# Fitting a nanobody to a ThiS family protein

A binder has to pay for the water it displaces, and this site asks it to do so on very mixed terrain. The target, a ThiS family protein from Planctomycetaceae, presents charged side chains, a nonpolar stretch dotted with prolines, and a glycine-rich tail that offers little besides backbone. The problem is to find side chains that suit each surface and still fit together.

The target: MPRVFIPPHVRRLVDGQKQIEVEGSTVEKLVSNLDAQYPGVREVLCLDGALKPGLAVAVDGSMSNRGLHQSVKQESEVHFLPAVGGG

The starting nanobody: QVQLQESGGGLVQAGGSLRLSCAGSGRSISGYPMAWFRQAPGKEREFVSSIEADDGSAVYRDSVKGRFTIARDNAANAVYLQMNSLKPEDTAVYYCAALVYEELTAYWGQGTQVTVSS

Here is the predicted structure of the unmutated complex.
Amino acid sequence: MPRVFIPPHVRRLVDGQKQIEVEGSTVEKLVSNLDAQYPGVREVLCLDGALKPGLAVAVDGSMSNRGLHQSVKQESEVHFLPAVGGG
Amino acid sequence: QVQLQESGGGLVQAGGSLRLSCAGSGRSISGYPMAWFRQAPGKEREFVSSIEADDGSAVYRDSVKGRFTIARDNAANAVYLQMNSLKPEDTAVYYCAALVYEELTAYWGQGTQVTVSS
């Protein structure tokens, strides 16, 4: 299963966990499955069907402008990070 | 406001080592999760490694695990990235960042160039 590293400002919604294994083939599916198990996660990470302004996602270190649409492999490591300094 | 200054980059042969430093000023960095990113010309910025503020636990992207080590020295107000067994694909500008998740922002350094020749 993909491993999602939980950002500090979300951790109290997930019982203080720093990482959670979650099924999903895209970042969007990971967020949906996290939210189904831990209500409120989607609202902290997303706005209007996208990642919140200022939040980025890295899948296996790769940061792209695809955001929630980024593909995720079974052994992927997923990080949510402040996305200042675009480019 | 915290300001970050990276140093320690340079030209090195494949298989070699470099240690990057990230010095904080203006404010202590001890309360921030800290991270290293890198960006090669024409490519998107990549996450390299991070270190927690609370317990100092570290995370690494797969391609650098076992080769790179992030360390925090709060007394020196600094973070380091020890890079061993360097490969040409590690060539990039390396950026240090202090992450502010509550505000979805970060403080960035100006970057330091690392060039690994074969």

Residues are numbered sequentially along each chain, not by an antibody scheme. Every structure and every effect on binding described here is computed, and none is measured.

At the start, the nanobody's framework lies against target G61, M63, H79 and L81. Its CDR2 loop faces target R11 and K18, while CDR3 reaches the region around P8 and P82. Each candidate is made from the best design so far and compared with it. Mutations always refer to the binder.

1. What do L99->F/T105->M, both in CDR3, do to the starting design? Predicted affinity is lower. F99 keeps leucine's contact with target P82 and adds L81, and M105 settles against target V84, which threonine only grazed. The binder's F47, V59 and R61, however, lose contacts with target L81, H79 and D60. The larger side chains may be gaining their grip at the expense of the rest of the interface.

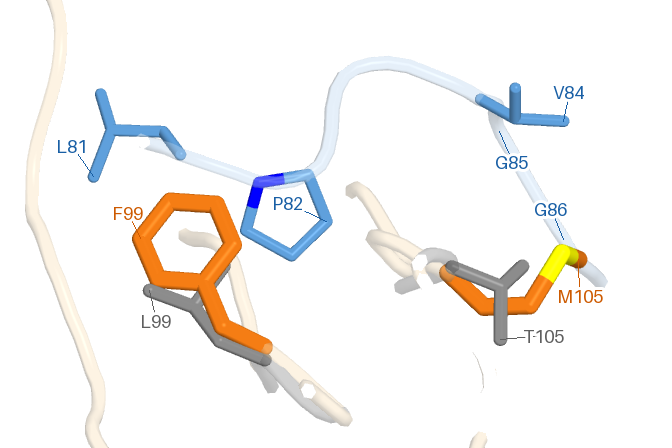
L99->F/T105->M near target L81, P82 and V84, with old side chains in gray, new ones in orange and target residues in blue. Dashes in these pictures mark polar contacts in a single prediction; the description keeps to bonds found in a majority of the models.

2. How does CDR3 respond to L99->E/Y101->R? With a large predicted loss. Leucine lay against target P82, while tyrosine covered P7, P8, H9 and P82 and hydrogen bonded to the backbone of F80. With charges at both positions, the complex can no longer be modelled reliably. Burying charge against prolines is probably costly, though the two mutations cannot be judged separately.

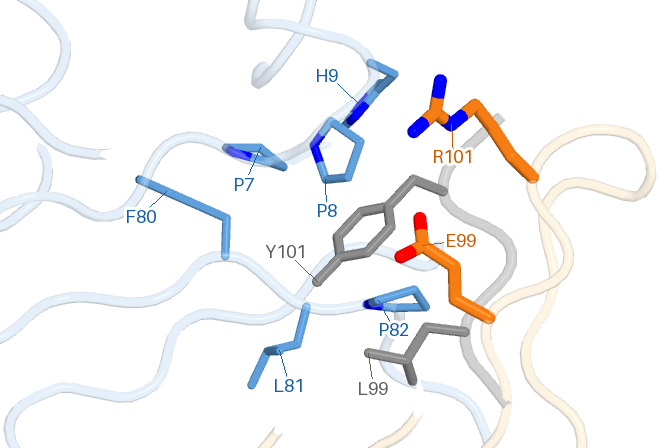
L99->E/Y101->R laid onto the earlier design's pose, beside target P7, P8, H9 and P82.

3. What about T105->F alone? Predicted affinity is higher, and this becomes the best design so far. Threonine hardly reached target P82 and V84, whereas phenylalanine lies along G85 and G86. Glycine leaves its backbone exposed, so a flat ring can plausibly rest there. The gain comes even though binder Y101 loses its hydrogen bond to target F80 and binder R61 its contact with G61.

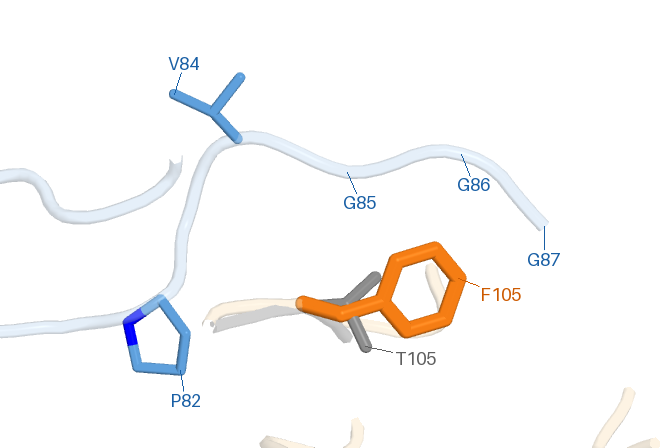
T105->F beside target P82 and the tail from V84 to G87.

4. With F105 in place, how does D55->A/L99->I fare? Predicted affinity is much lower. In CDR2, alanine gives up the salt bridge that D55 made with target K18. Isoleucine still meets target P82, but framework contacts with L81, H79 and D60 disappear. Either the missing charge or isoleucine's branching close to the backbone could be responsible.

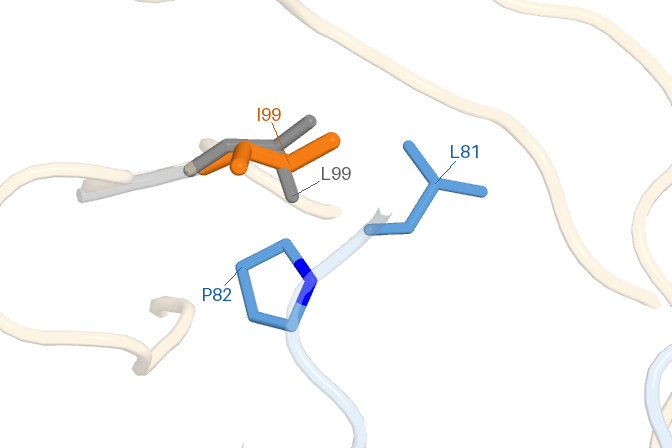
L99->I next to target L81 and P82.

5. What follows from E52->S/S57->A in CDR2? A large predicted loss. Short, neutral serine cannot replace the salt bridge between E52 and target R11, and binder D54 also loses its bridge to K18. Position 57 only brushes K18 before and after, so the lost charge pairs are the likelier cause.

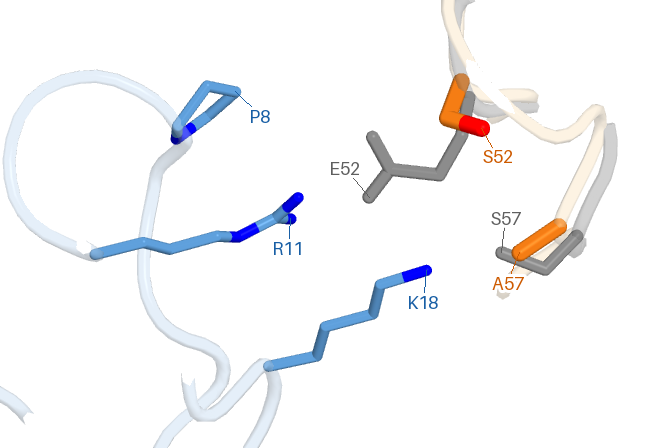
E52->S/S57->A with target P8, R11 and K18.

6. And if the only mutation is E52->I? Predicted affinity falls sharply. Isoleucine scarcely touches target R11 and offers nothing to its positive charge. CDR3 also loses contacts with target K52, G85 and G86, although binder Y101 regains its hydrogen bond. This single mutation suggests that the glutamate helps hold the wider interface in position.

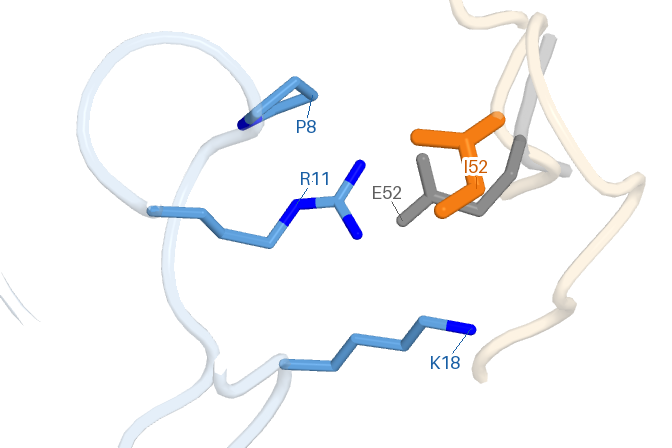
E52->I near target R11, with P8 and K18 also drawn.

7. Does L99->M make a difference? Predicted affinity is essentially unchanged, so leucine stays. Methionine rests against target P82 just as leucine does. Both are nonpolar and similar in volume, which probably makes them interchangeable here. Elsewhere, binder W108 leaves target A83 and binder D62 moves away from the like charge of target D60.

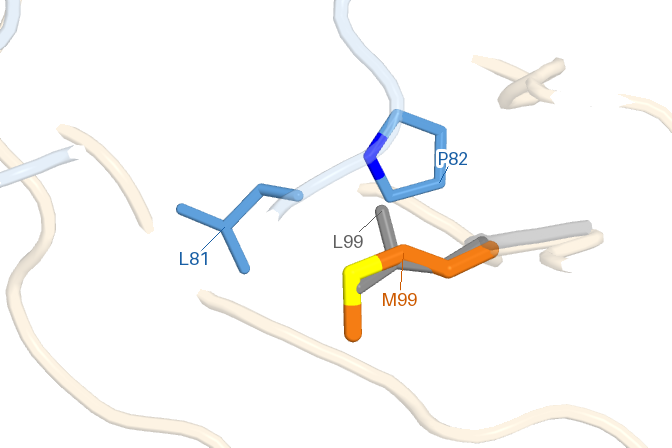
L99->M beside target L81 and P82.

8. What happens with E52->P/Y101->H? The result is a large predicted loss, and no dependable binding geometry emerges. Proline removes the charge that paired with target R11 and constrains the CDR2 backbone. Histidine is smaller and more polar than the tyrosine that covered target P7, P8, H9 and P82. Either change might be enough to unseat the binder.

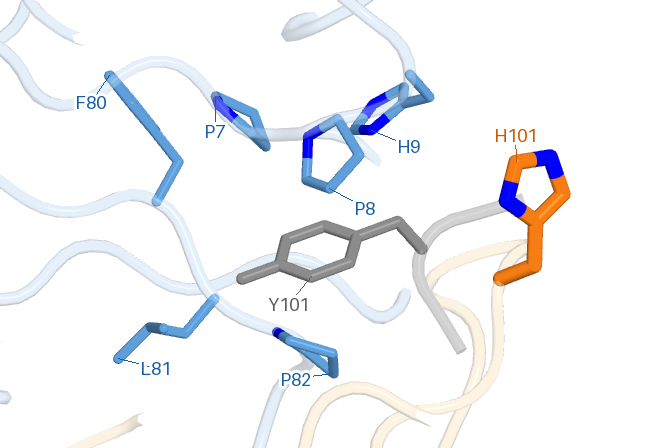
Y101->H with target P7, P8, H9 and P82.

9. How does D54->S/Y101->V compare? Predicted affinity is far lower, and the binder's placement is uncertain. Serine lacks the charge that D54 offered target K18, and valine is probably too short to span the prolines as tyrosine did. With CDR2 and CDR3 altered together, neither mutation can be singled out.

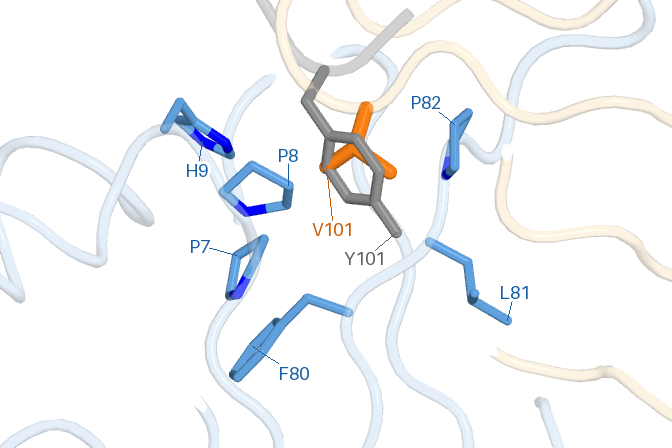
Y101->V facing target P7, P8, H9 and P82.

10. What comes of L99->F/F105->Y? A predicted loss. Y105 lies against target V84 and G85 and hydrogen bonds to the backbone of G86, a reasonable match for the tail. F99 again reaches target L81 as well as P82, and again binder F47 and V59 let go of L81 and H79. The echo of the first candidate casts suspicion on F99.

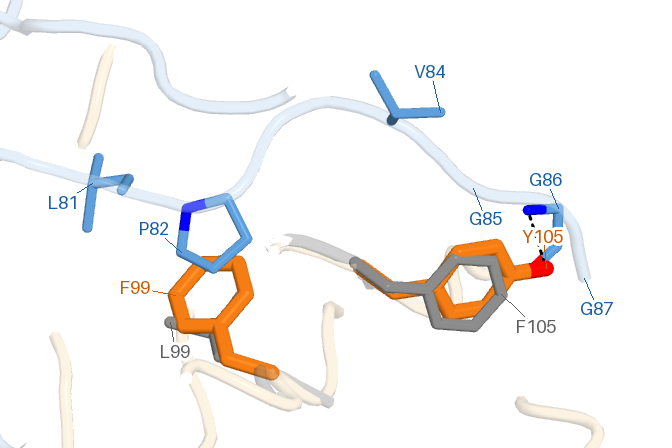
L99->F/F105->Y along target L81, P82 and V84 to G87.

11. What is the effect of A106->I in CDR3? Predicted affinity drops a long way. Alanine only skimmed target P82 and the tail, while I106 presses against P82 and forms backbone hydrogen bonds with V84 and G86. Meanwhile, binder F47 loses target L81 and binder L104 loses K52. The bulkier residue may shift the binder, but the contacts alone do not explain so large a drop.

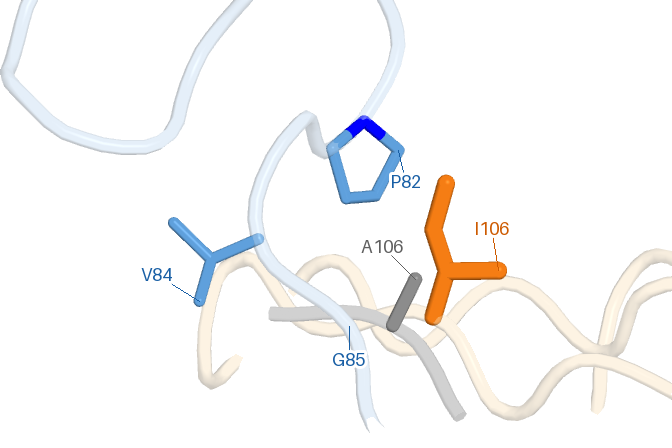
A106->I beside target P82, V84 and G85.

12. What does reversing a charge with E52->K do? It brings a large predicted loss and leaves no trustworthy model of the complex. Lysine puts a positive charge where glutamate paired with target R11, so attraction presumably turns into repulsion. Together with the isoleucine result, this points to a need for negative charge here.

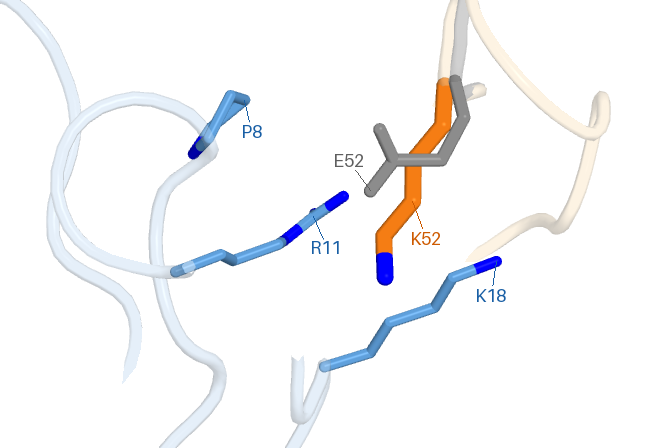
E52->K near target P8, R11 and K18.

13. Where does Y101->R/F105->L lead? To much lower predicted affinity, with the binding mode unresolved. The mutations remove the ring that covered the target's prolines and the one that lay along G85 and G86. Arginine at 101 has now appeared in two large losses, though always with a second mutation.

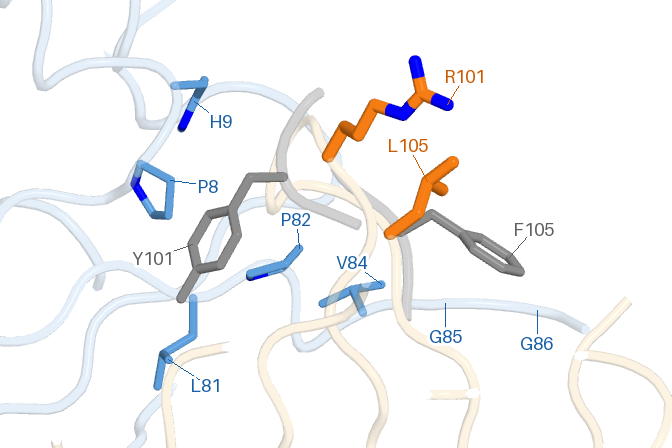
Y101->R/F105->L placed on the earlier design's pose, with target P8, H9, P82, G85 and G86.

14. How about E52->W/L104->S? The predicted loss is large, and the binder finds no convincing position. Tryptophan puts uncharged bulk in place of the salt bridge to target R11. In CDR3, serine removes the leucine that nestled against target K52, G54 and L55. Other substitutions at 52 do comparable harm alone, so this says little about position 104.

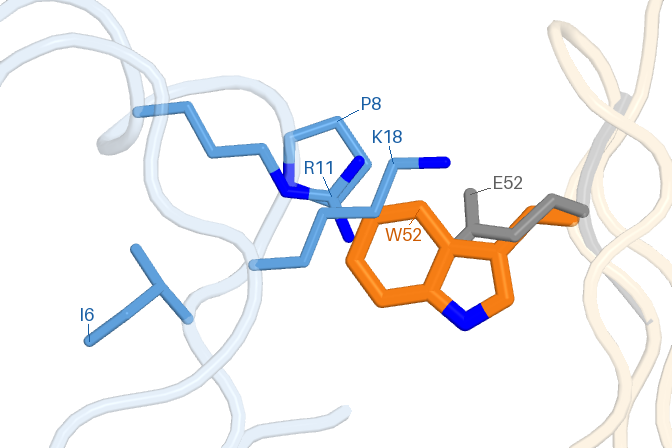
E52->W overlaid on the earlier design's pose, among target I6, P8, R11 and K18.

15. What is the outcome of D55->E/F105->D? Predicted affinity is far lower. E55 preserves the salt bridge to target K18, but D105 abandons G85 and G86 and only grazes P82. The tail has no positively charged side chain to reward an aspartate, so losing the ring is the more plausible cause.

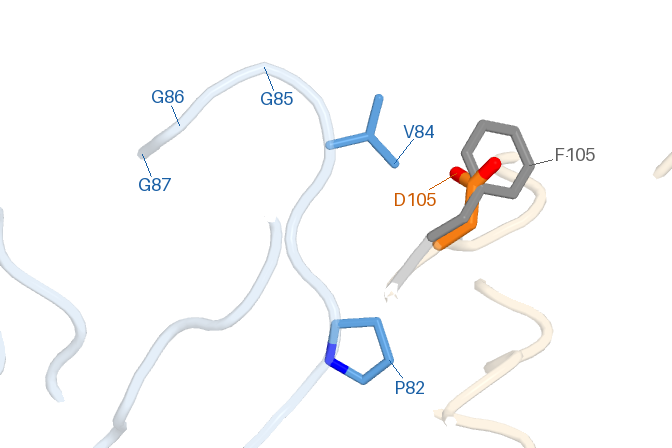
F105->D with target P82 and V84 to G87.

16. What does L99->F do by itself? Predicted affinity is lower. Phenylalanine adds target L81 to leucine's contact with P82, while binder F47 loses L81, as it has in every candidate carrying F99. The two rings appear to compete for one target side chain. This mutation could account for the losses in candidates 1 and 10.

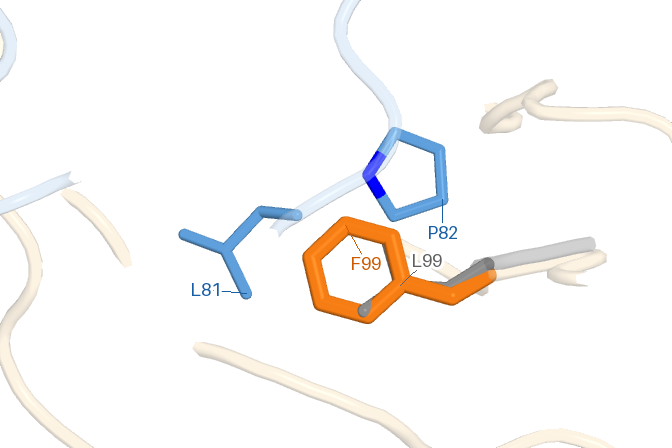
L99->F next to target L81 and P82.

17. What happens when neighbors change together in F105->Y/A106->S? There is a predicted gain, and the pair is carried into the best design so far. Where alanine made only glancing contacts, S106 hydrogen bonds to the backbone of target P82, and binder F37 picks up A83. Y105 leaves G85 and G86 and barely reaches P82, so a ring on the tail is evidently not the only workable arrangement. The serine's bond is an appealing explanation, but neither mutation is tested alone.

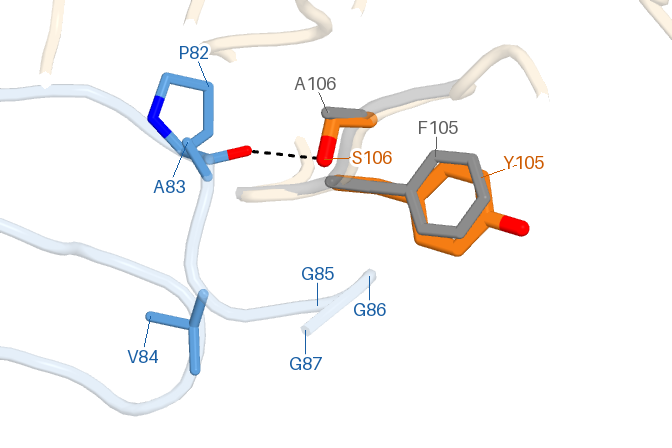
F105->Y/A106->S beside target P82, A83 and the tail through G87.

18. How does a larger ring, Y101->W, perform in this design? Predicted affinity is much lower. Tryptophan keeps tyrosine's contacts with target P7, P8, H9 and P82 and adds L55, F80 and L81. But binder F37, F47 and L104 lose their hold on target A83, L81 and K52, respectively. The extra bulk seems to displace other parts of the binder.

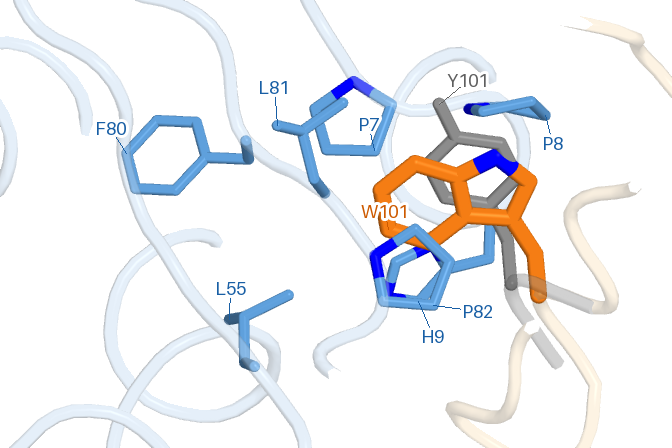
Y101->W among target P7, P8, H9, L55, F80, L81 and P82.

19. What does V100->P do in CDR3? It causes a large predicted loss, and the complex cannot be placed with confidence. Valine made only marginal contact with target P82, so lost packing hardly explains this. Proline restricts the backbone and removes its amide hydrogen, which may distort the loop between L99 and Y101.

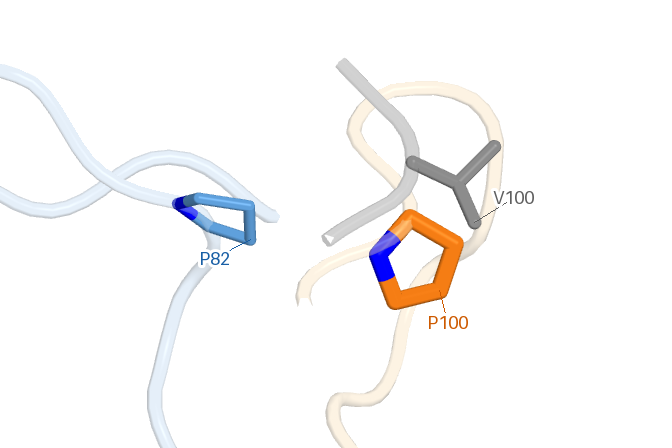
V100->P near target P82.

The best design overall is candidate 17. It differs from the start by T105->Y/A106->S, has higher predicted affinity, and is modelled with a confident interface.

Its sequence: QVQLQESGGGLVQAGGSLRLSCAGSGRSISGYPMAWFRQAPGKEREFVSSIEADDGSAVYRDSVKGRFTIARDNAANAVYLQMNSLKPEDTAVYYCAALVYEELYSYWGQGTQVTVSS

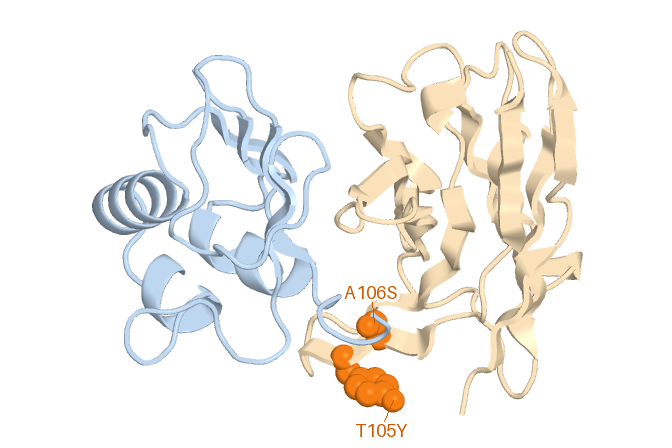
The final complex, with the target in pale blue, the binder in pale orange and the side chains that differ from the start as orange spheres.

So what does this target want? The predictions favor acidic side chains in CDR2, most clearly E52 opposite target R11. D54 and D55 pair with target K18, though neither is tested alone. Next to these lies a framework surface, with F37 and F47 against target L81, E44 against M63 and S64, and K65 paired with E77.

In CDR3, the predictions favor a medium-sized nonpolar residue at 99, leucine or methionine, against target P82. They keep tyrosine at 101 over the prolines and H9, and leucine at 104 against K52, G54 and L55. Near the tail, they prefer an aromatic residue at 105 and a small one at 106, with the best pairing being tyrosine and a serine that bonds to the P82 backbone.

The changes to avoid, on these predictions, are removing or reversing the charge at 52, putting proline at 100, and adding bulk at 99, 101 or 106. At those last three positions, the larger side chain makes new contacts, but binder F47 loses target L81 and predicted affinity is lower.